The target was the nascent polypeptide-associated complex protein from Ferroplasma.

Target sequence: MNPRDVRRMMNQMGIKSTEMPDVKEVILKGKDKDYIIENASVTMIEAQGQKTFQVLGTMKEKPKSASVEEFDDEDIKLVMSQCNVSREKAIEALRKADGEPAQAIIDLGN

Starting nanobody, numbered sequentially along its chain: EVQLVESGGGLVQPGGSLRLSCAASGGTSLLSPFGWFRQAPGKEREFVAAILEALGLTAYADSVKGRFTISADNSKNTAYLQMNSLKPEDTAVYYCAKVDLKLNVDWGQGTLVTVSS

Folding the sequences together gives this model.
Amino acid sequence: MNPRDVRRMMNQMGIKSTEMPDVKEVILKGKDKDYIIENASVTMIEAQGQKTFQVLGTMKEKPKSASVEEFDDEDIKLVMSQCNVSREKAIEALRKADGEPAQAIIDLGN
Amino acid sequence: EVQLVESGGGLVQPGGSLRLSCAASGGTSLLSPFGWFRQAPGKEREFVAAILEALGLTAYADSVKGRFTISADNSKNTAYLQMNSLKPEDTAVYYCAKVDLKLNVDWGQGTLVTVSS
Repeated sequence: MNPRDVRRMMNQMGIKSTEMPDVKEVILKGKDKDYIIENASVTMIEAQGQKTFQVLGTMKEKPKSASVEEFDDEDIKLVMSQCNVSREKAIEALRKADGEPAQAIIDLGN
Repeated sequence: EVQLVESGGGLVQPGGSLRLSCAASGGTSLLSPFGWFRQAPGKEREFVAAILEALGLTAYADSVKGRFTISADNSKNTAYLQMNSLKPEDTAVYYCAKVDLKLNVDWGQGTLVTVSS
């Protein structure tokens, strides 16, 4: 088999294919959630002034990480310790209390 | 591993037409072009046509432009080569190829086209 035939075919179509072995994961940032493709195998195809990527790997969905910046860490810890609840429950209570830890504590104590 | 099965070759008079088919099995890449090459006796293998249907891309050798048309049916993982206005110089063994994006190539066994003057 002649490697020149392959190169000729790709060149005649105007396609350049480039492996990207340094890319280990791909993150697709969506409006409501993120998608993470782990152990990614990525190939870039350049054609007609555009770049297209083939991504092979295991995809997982992940909620937006911006929730870490949503509330002060000290407020989260206060709710956790006063109510003996998980970090996730403390964040949920703060969200319902419009970021006020005192109100979140009251809500969890009913 | 991709397996390619070519068909449609035969004997035809100058000015005639033939349609070659290349059915692929075992391939998984959506961005893997099909290609046709040919080799006449005593000559080097030459490029004929290629298609990457997912991106709407085709290419033809100058010697066949306007006479040959490549198409694909992704639902059947099959490429076709419509050869019109055939000339004696088109006589060759025609090979289908499928190229993955790492430039690995799978070849068919070839189908003979003879254009008798």

Every structure and outcome here was computed, and none was measured in an experiment.

Modelling Leu101→Phe with Leu103→Trp, both in CDR3, suggested essentially unchanged binding, so the starting design remained the reference, the best design so far. Phe101 kept the backbone hydrogen bond to target Ser17 and contact with Ile45, exchanging Thr43 and Gln54 for Met10 and Ile15. Trp103 added target Arg7 to Val6 and Met10. The larger rings were apparently accommodated without net benefit.

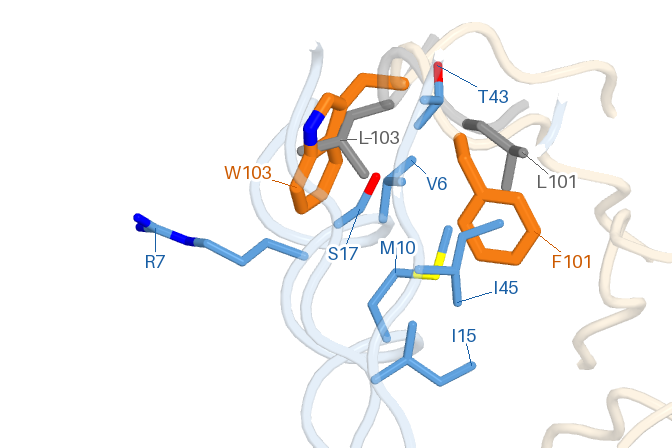
Leu101→Phe and Leu103→Trp near target Val6, Met10 and Ile45, with old side chains gray, new ones orange and target residues blue. In every panel, a dashed line is a polar contact in that particular model; only those that persist from model to model count as bonds in the text.

With Leu31→Val in CDR1 and Ala50→Lys in CDR2, recognition was predicted to deteriorate sharply. Leu31 had rested against target Ile45 and Gln54, and Ala50 against Met9 and Met13. The variant could not be placed reliably; a long, charged side chain facing two methionines was one plausible cause.

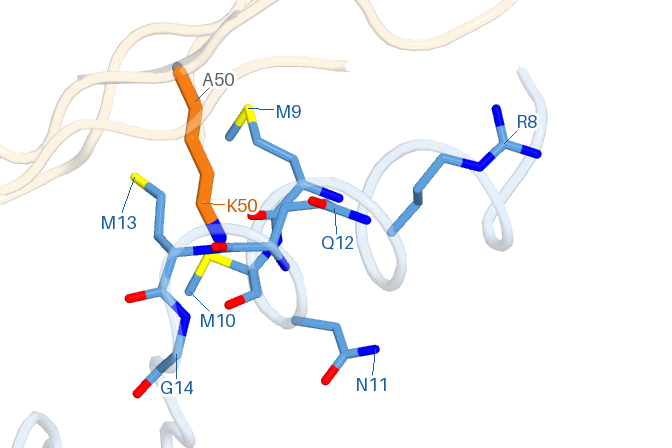
Ala50→Lys overlaid on the earlier pose, near target Met9 and Met13.

For Ser29→Glu in CDR1 and Val105→Ala in CDR3, predicted binding went up, and this variant became the reference. Glu29 preserved serine's hydrogen bond to target Gln54, while Ala105 only grazed Val6, against which valine had packed. Binder Pro33 gained contact with target Met10, perhaps reflecting closer seating on the helix.

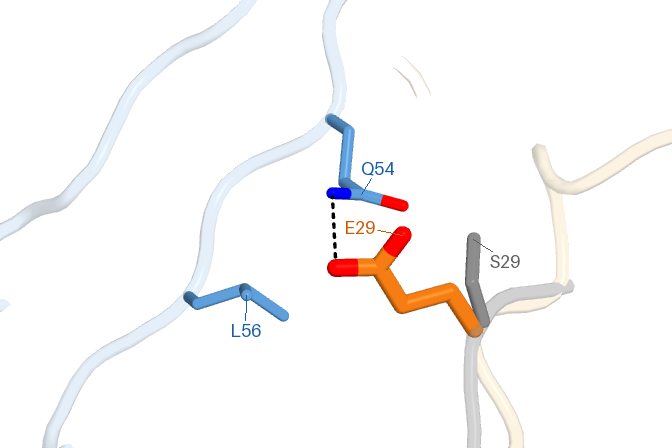
Ser29→Glu beside target Gln54 and Leu56.

When Ala50→Tyr and Leu55→Asn were made in CDR2, predicted binding went down. Tyr50 left target Met9 to lie against Met13 and Ile15 and hydrogen-bond to Gln48; Asn55 replaced packing against target Thr52 with a hydrogen bond. The binder shifted and lost Glu29's bond to target Gln54, a rearrangement the new bonds apparently could not repay.

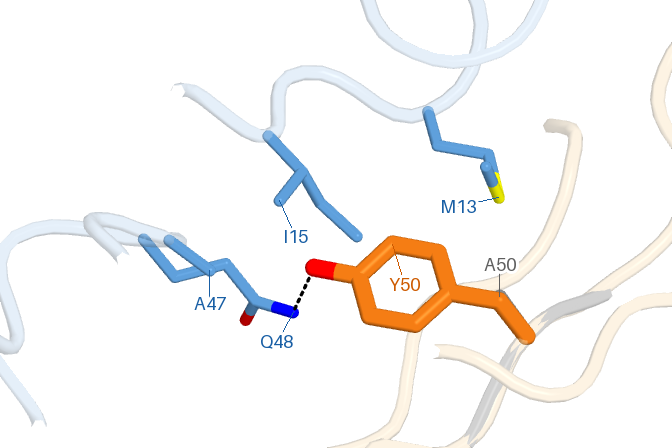
Ala50→Tyr near target Met13, Ile15 and Gln48, with the old binder overlaid on the new pose.

The variant carrying Ala50→Trp and Leu103→Arg was predicted to perform worse than the reference. Trp50 spread over target Met13, Ile15, Ala47 and Gln48, and Arg103 abandoned Val6 and Met10 for a hydrogen bond to the Ser17 backbone. The pose moved again, separating binder Pro33 from target Met9 and Met10, which suggested a weakened hydrophobic grip on the helix.

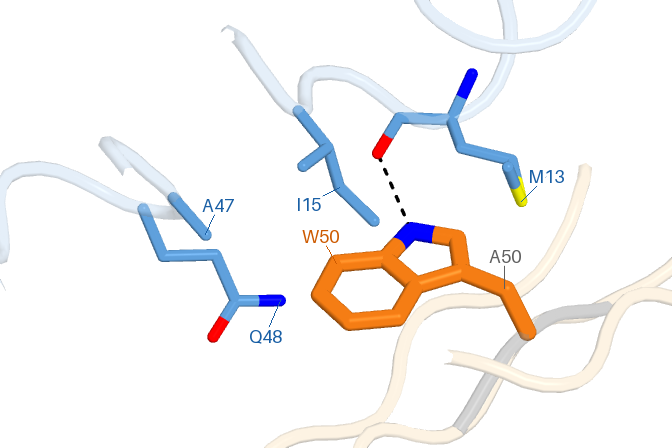
Ala50→Trp near target Met13, Ala47 and Gln48, with the old binder overlaid on the new pose.

With Leu31→Val, Leu57→Val, Ala59→Pro and Val99→Tyr included, the binder was expected to fall far short of the reference. The original residues had covered target Ile45 and Gln54, Ile15 and Gln48, Gln12 and Met13, and Val6 and Met9, respectively. No dependable pose emerged, leaving the cause unresolved among edits to all three CDRs.

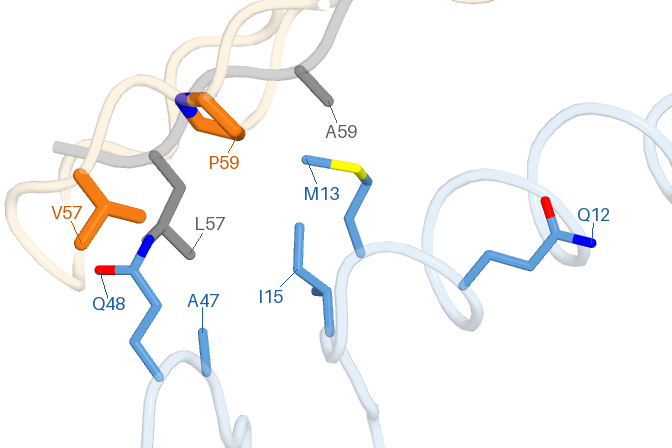
Leu57→Val and Ala59→Pro near target Gln12, Met13 and Ile15.

Modelling Leu31→Ala with Leu57→Thr suggested poorer binding. Ala31 no longer reached target Ile45 or Gln54, and Thr57 exchanged Ile15 for Met13 while hydrogen-bonding to Gln48. Binder Leu101 also lost target Thr43. Shortening both leucines probably removed useful nonpolar surface.

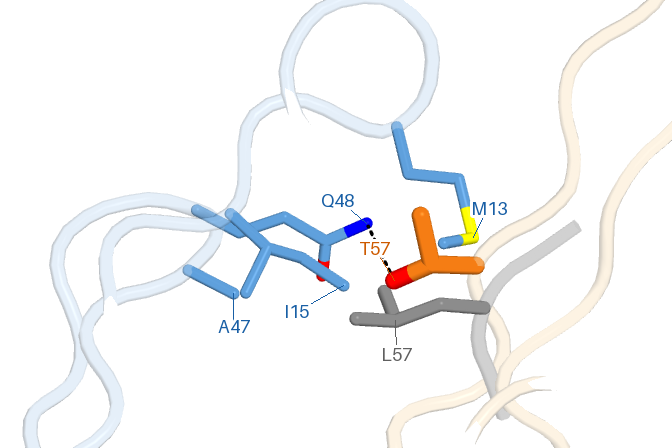
Leu57→Thr near target Met13, Ile15 and Gln48.

With Ser32→Phe and Pro33→Ile in CDR1, plus Leu101→Met and Lys102→Arg in CDR3, recognition was predicted to improve, and all four were carried forward. Arg102 added a salt bridge to target Glu19, which lysine had merely touched. Ile33 retained target Met9, Met10 and Met13, suitable partners for an aliphatic side chain. Met101 kept target Ser17 and Ile45 but lost Thr43 and Gln54, and position 32 still made no lasting contact. The salt bridge may have helped, although no edit was tested alone.

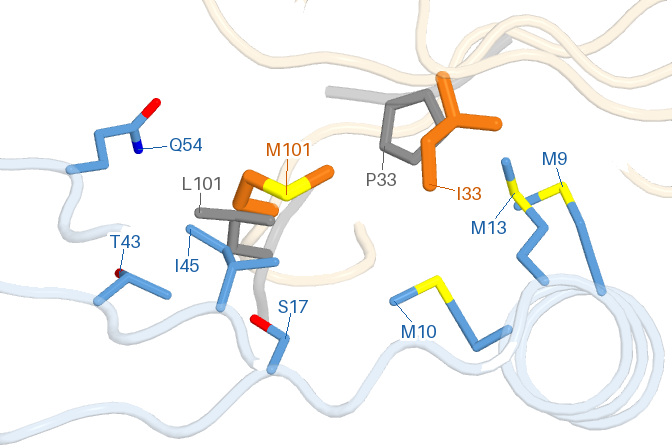
Leu101→Met and Pro33→Ile near target Met9, Met10, Met13, Ser17 and Ile45.

For Leu31→Pro and the CDR2 edit Ile51→Pro, predicted binding fell steeply. Leu31 had only brushed target Ile45, Thr52 and Gln54, as Ile51 had Met13, yet the variant had no trustworthy pose. Such light contacts explained little; proline may instead have distorted the binder's backbone.

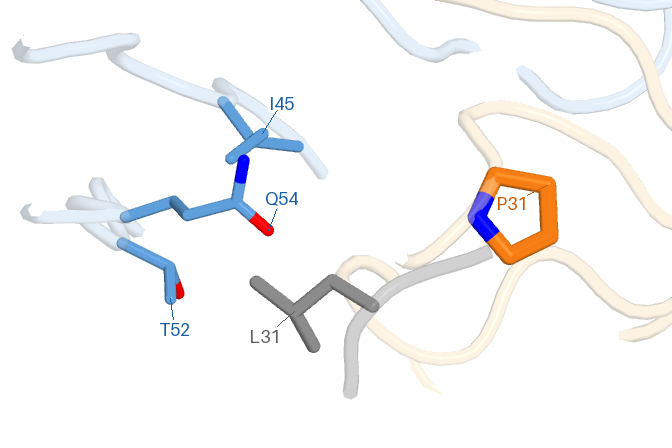
Leu31→Pro overlaid on the earlier pose, near target Ile45, Thr52 and Gln54.

When Leu31→Arg, Ile33→Val, Leu57→Val and Leu103→Pro were combined, computed binding dropped greatly. Arg31 found no stable partner, Val33 and Pro103 both lost target Met10, and Val57 lost Ile15. The neighbours of Pro103 also gave up the backbone bond to target Ser17 and the salt bridge to Glu19, consistent with a disturbed CDR3.

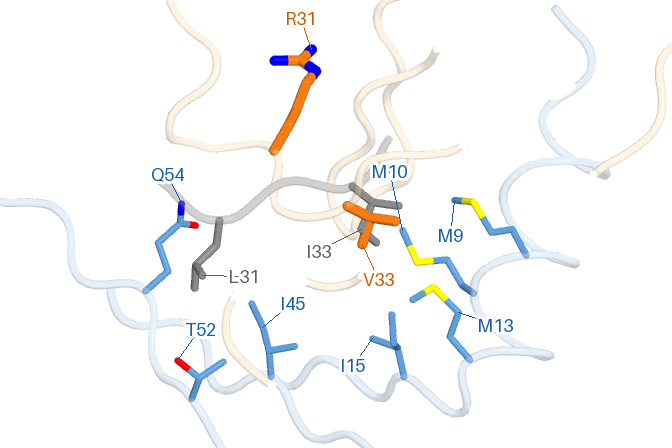
Ile33→Val and Leu31→Arg near target Met9, Met10, Met13 and Gln54.

The variant with Leu52→Val in CDR2 and Arg102→Asn was predicted to perform worse than the reference. Val52 settled against target Met13, which leucine had only skimmed. Neutral Asn102 still touched target Glu19 but could not form the salt bridge, and binder Leu55 lost target Thr52. Either loss could have contributed.

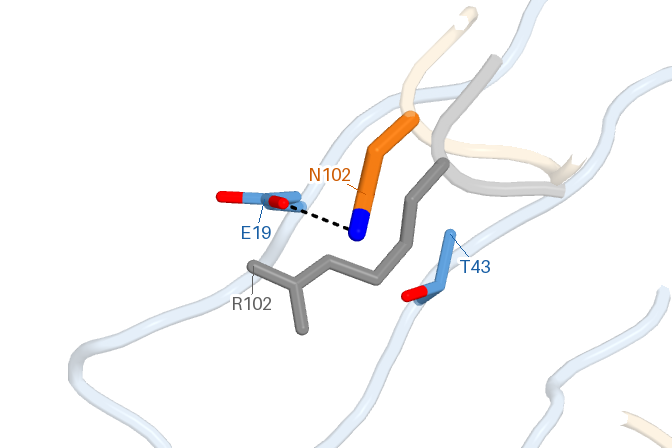
Arg102→Asn beside target Glu19 and Thr43.

With Leu30→Pro in CDR1 and Leu57→Ile in CDR2, the binder was expected to outbind the reference, and it took that role. Leu30 had lacked a steady contact, whereas Pro30 lay against Gln54 and Leu56 on a target strand. Ile57 kept target Ile15 and exchanged Gln48 for nonpolar Met13. Binder Glu29 and Met101 gained target Leu56 and Thr43, respectively. The broader packing apparently outweighed the loss of Arg102's salt bridge.

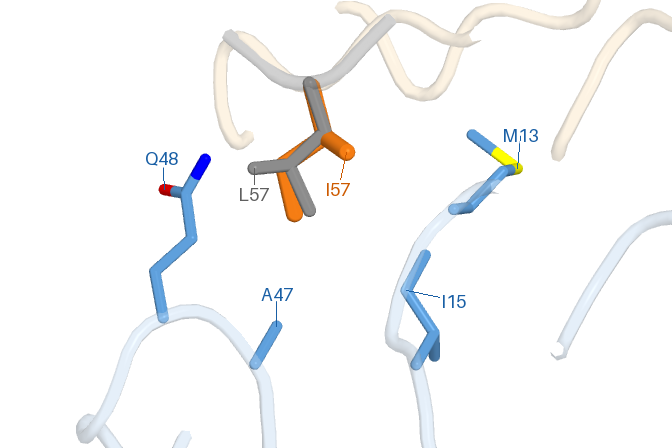
Leu57→Ile near target Met13, Ile15 and Gln48.

Modelling Pro30→His with Leu31→Gln suggested much poorer binding. His30 lost proline's contacts with target Gln54 and Leu56. Gln31 scarcely reached that same Gln54, which leucine had held by packing and a backbone hydrogen bond. Binder Glu29 also let go, implying that CDR1 had loosened from the strand.

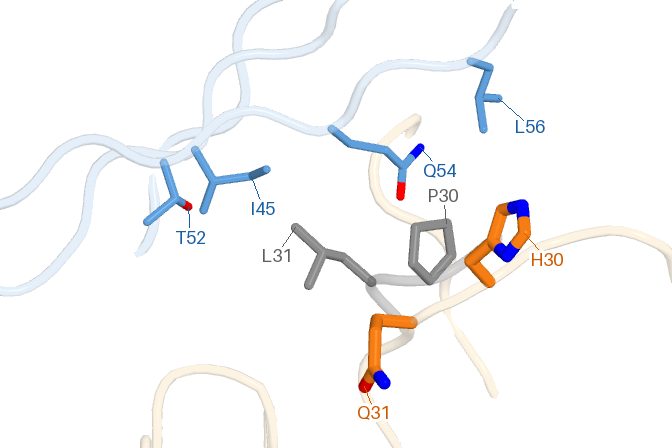
Leu31→Gln and Pro30→His near target Gln54 and Leu56.

With Ile57→Val and the CDR3 edit Asp106→Glu, recognition was predicted to deteriorate. Val57 retained target Met13 and Ile15, and position 106 had no steady partner before or after, so local contacts did not explain the result. Elsewhere, the binder lost contacts with target Thr43, Thr52 and Leu56.

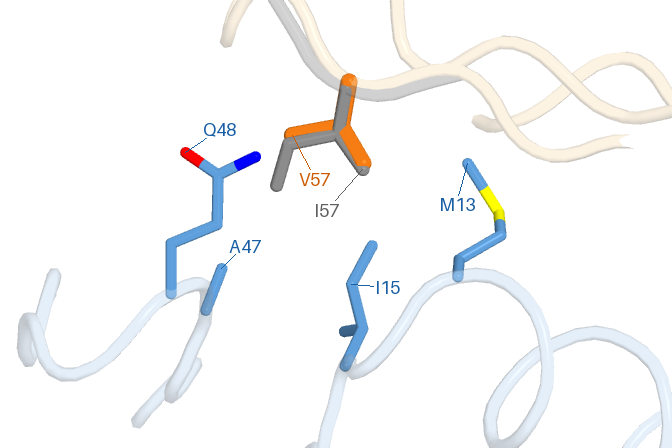
Ile57→Val beside target Met13 and Ile15.

For Leu31→Arg and Leu103→Asn, predicted binding went far down. Arg31 traded leucine's hold on target Gln54 for a hydrogen bond to Thr52, and Asn103 kept Val6 but lost Met10. Binder Glu29 and Pro30 both left target Leu56. Polar side chains seemed poor substitutes for this pair of leucines.

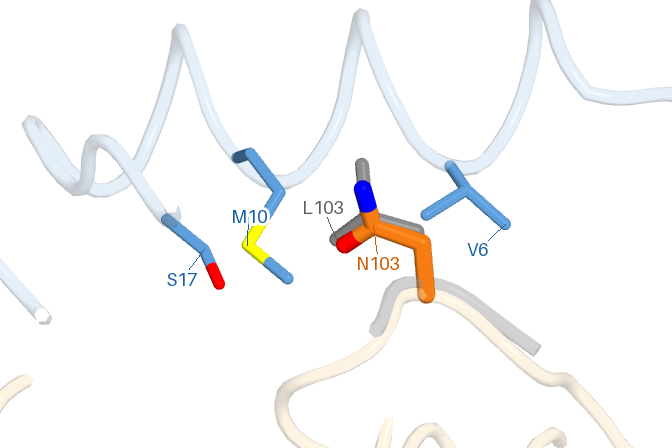
Leu103→Asn near target Val6, Met10 and Ser17.

When Leu31→Gln and Ala105→Leu were made, predicted binding fell sharply. Leu105 packed against target Asn2 and Val6, where alanine had only grazed Met1 and Val6. However, binder Gln31 had no lasting contact, and Glu29 and Pro30 both lost target Gln54. Extra contact near the helix apparently could not compensate for releasing the strand.

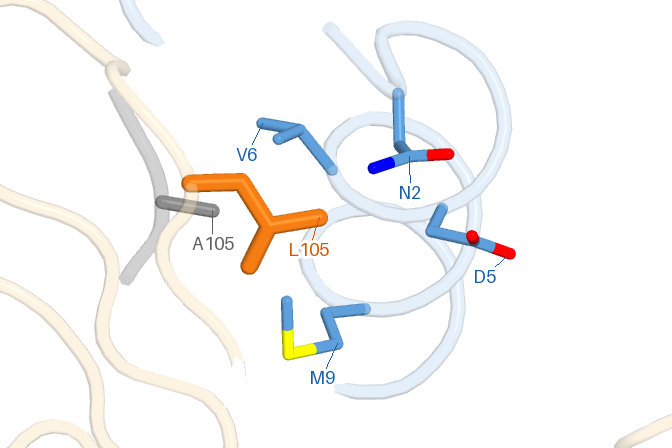
Ala105→Leu near target Asn2 and Val6.

The variant combining Leu55→Asn, Arg102→Leu, Ala105→Phe and Asp106→Thr was predicted to perform far worse than the reference. It replaced the side chains touching target Thr52 and Glu19 and added bulk near Met1 and Val6. Without a reliable pose, the loss could not be traced to particular contacts.

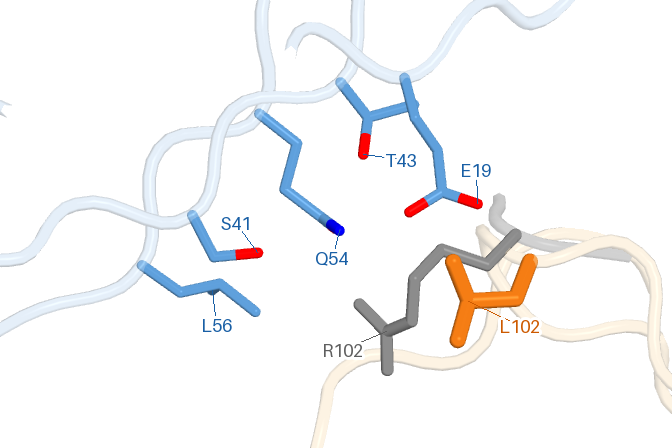
Arg102→Leu overlaid on the earlier pose, near target Glu19 and Thr43.

With Ala50→Thr and Ala59→Ile in CDR2, the binder was expected to underperform the reference by a wide margin. Thr50 lost alanine's packing against target Met9 and Met13, while Ile59 kept Met13 but exchanged Gln12 for Ile15. The pose shifted, breaking binder Leu31's backbone bond to target Gln54. The branched side chains may have been too large for the original fit against the helix.

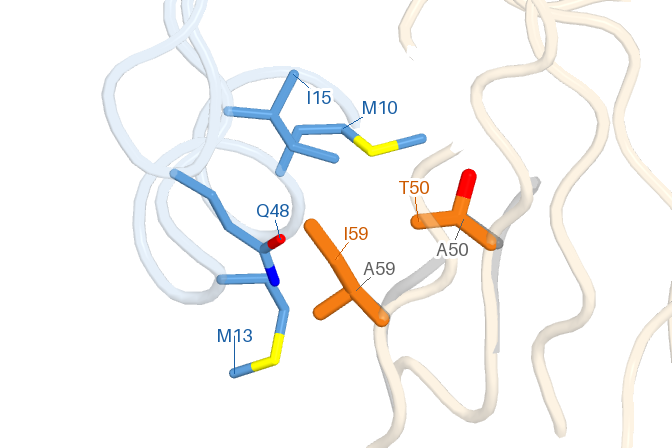
Ala59→Ile and Ala50→Thr near target Met10, Met13 and Ile15, with the old binder overlaid on the new pose.

The best design overall carried Ser29→Glu, Leu30→Pro, Ser32→Phe, Pro33→Ile, Leu57→Ile, Leu101→Met, Lys102→Arg and Val105→Ala. It was predicted to bind far better than the starting nanobody, with moderate confidence in the modelled interface.

Final sequence: EVQLVESGGGLVQPGGSLRLSCAASGGTEPLFIFGWFRQAPGKEREFVAAILEALGITAYADSVKGRFTISADNSKNTAYLQMNSLKPEDTAVYYCAKVDMRLNADWGQGTLVTVSS

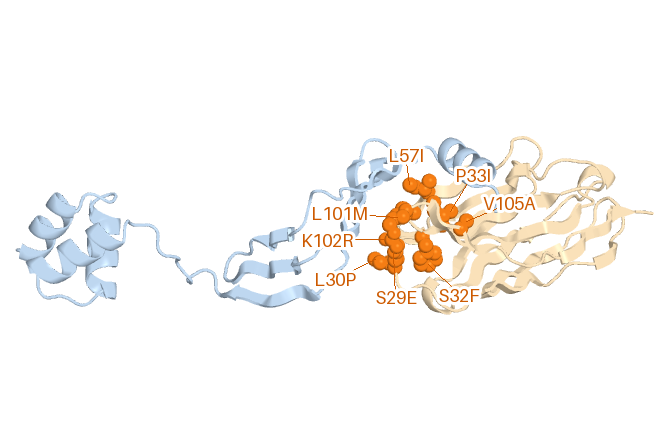
The whole final complex, with the target pale blue, the binder pale orange and side chains that differ from the start as orange spheres.

The predictions favored a binder that held the target's methionine-rich helix and its strands together. Around target Val6, Met9, Met10, Met13 and the adjoining Ile15, this meant nonpolar side chains: binder Ile33, Ile57, Val99 and Leu103, with small alanines at 50, 59 and 105. Framework Phe37, Phe47 and Trp107 extended that surface, and binder Arg45 formed a salt bridge with target Asp5.

On the strands, the favored arrangement placed binder Glu29, Pro30 and Leu31 over target Gln54 and Leu56, combining hydrogen bonds with packing, and binder Leu55 against target Thr52. Position 101 suited a hydrophobic side chain on target Ile45 with its backbone bonded to Ser17, and position 102 a long, basic one beside target Glu19.

The predictions disfavored variants that replaced binder Leu31, enlarged Ala50, shortened residue 57, or put a polar residue or proline at 103. New hydrogen bonds did not rescue variants that gave up established packing. Because edits always came in combination, each of these positional preferences remained an inference.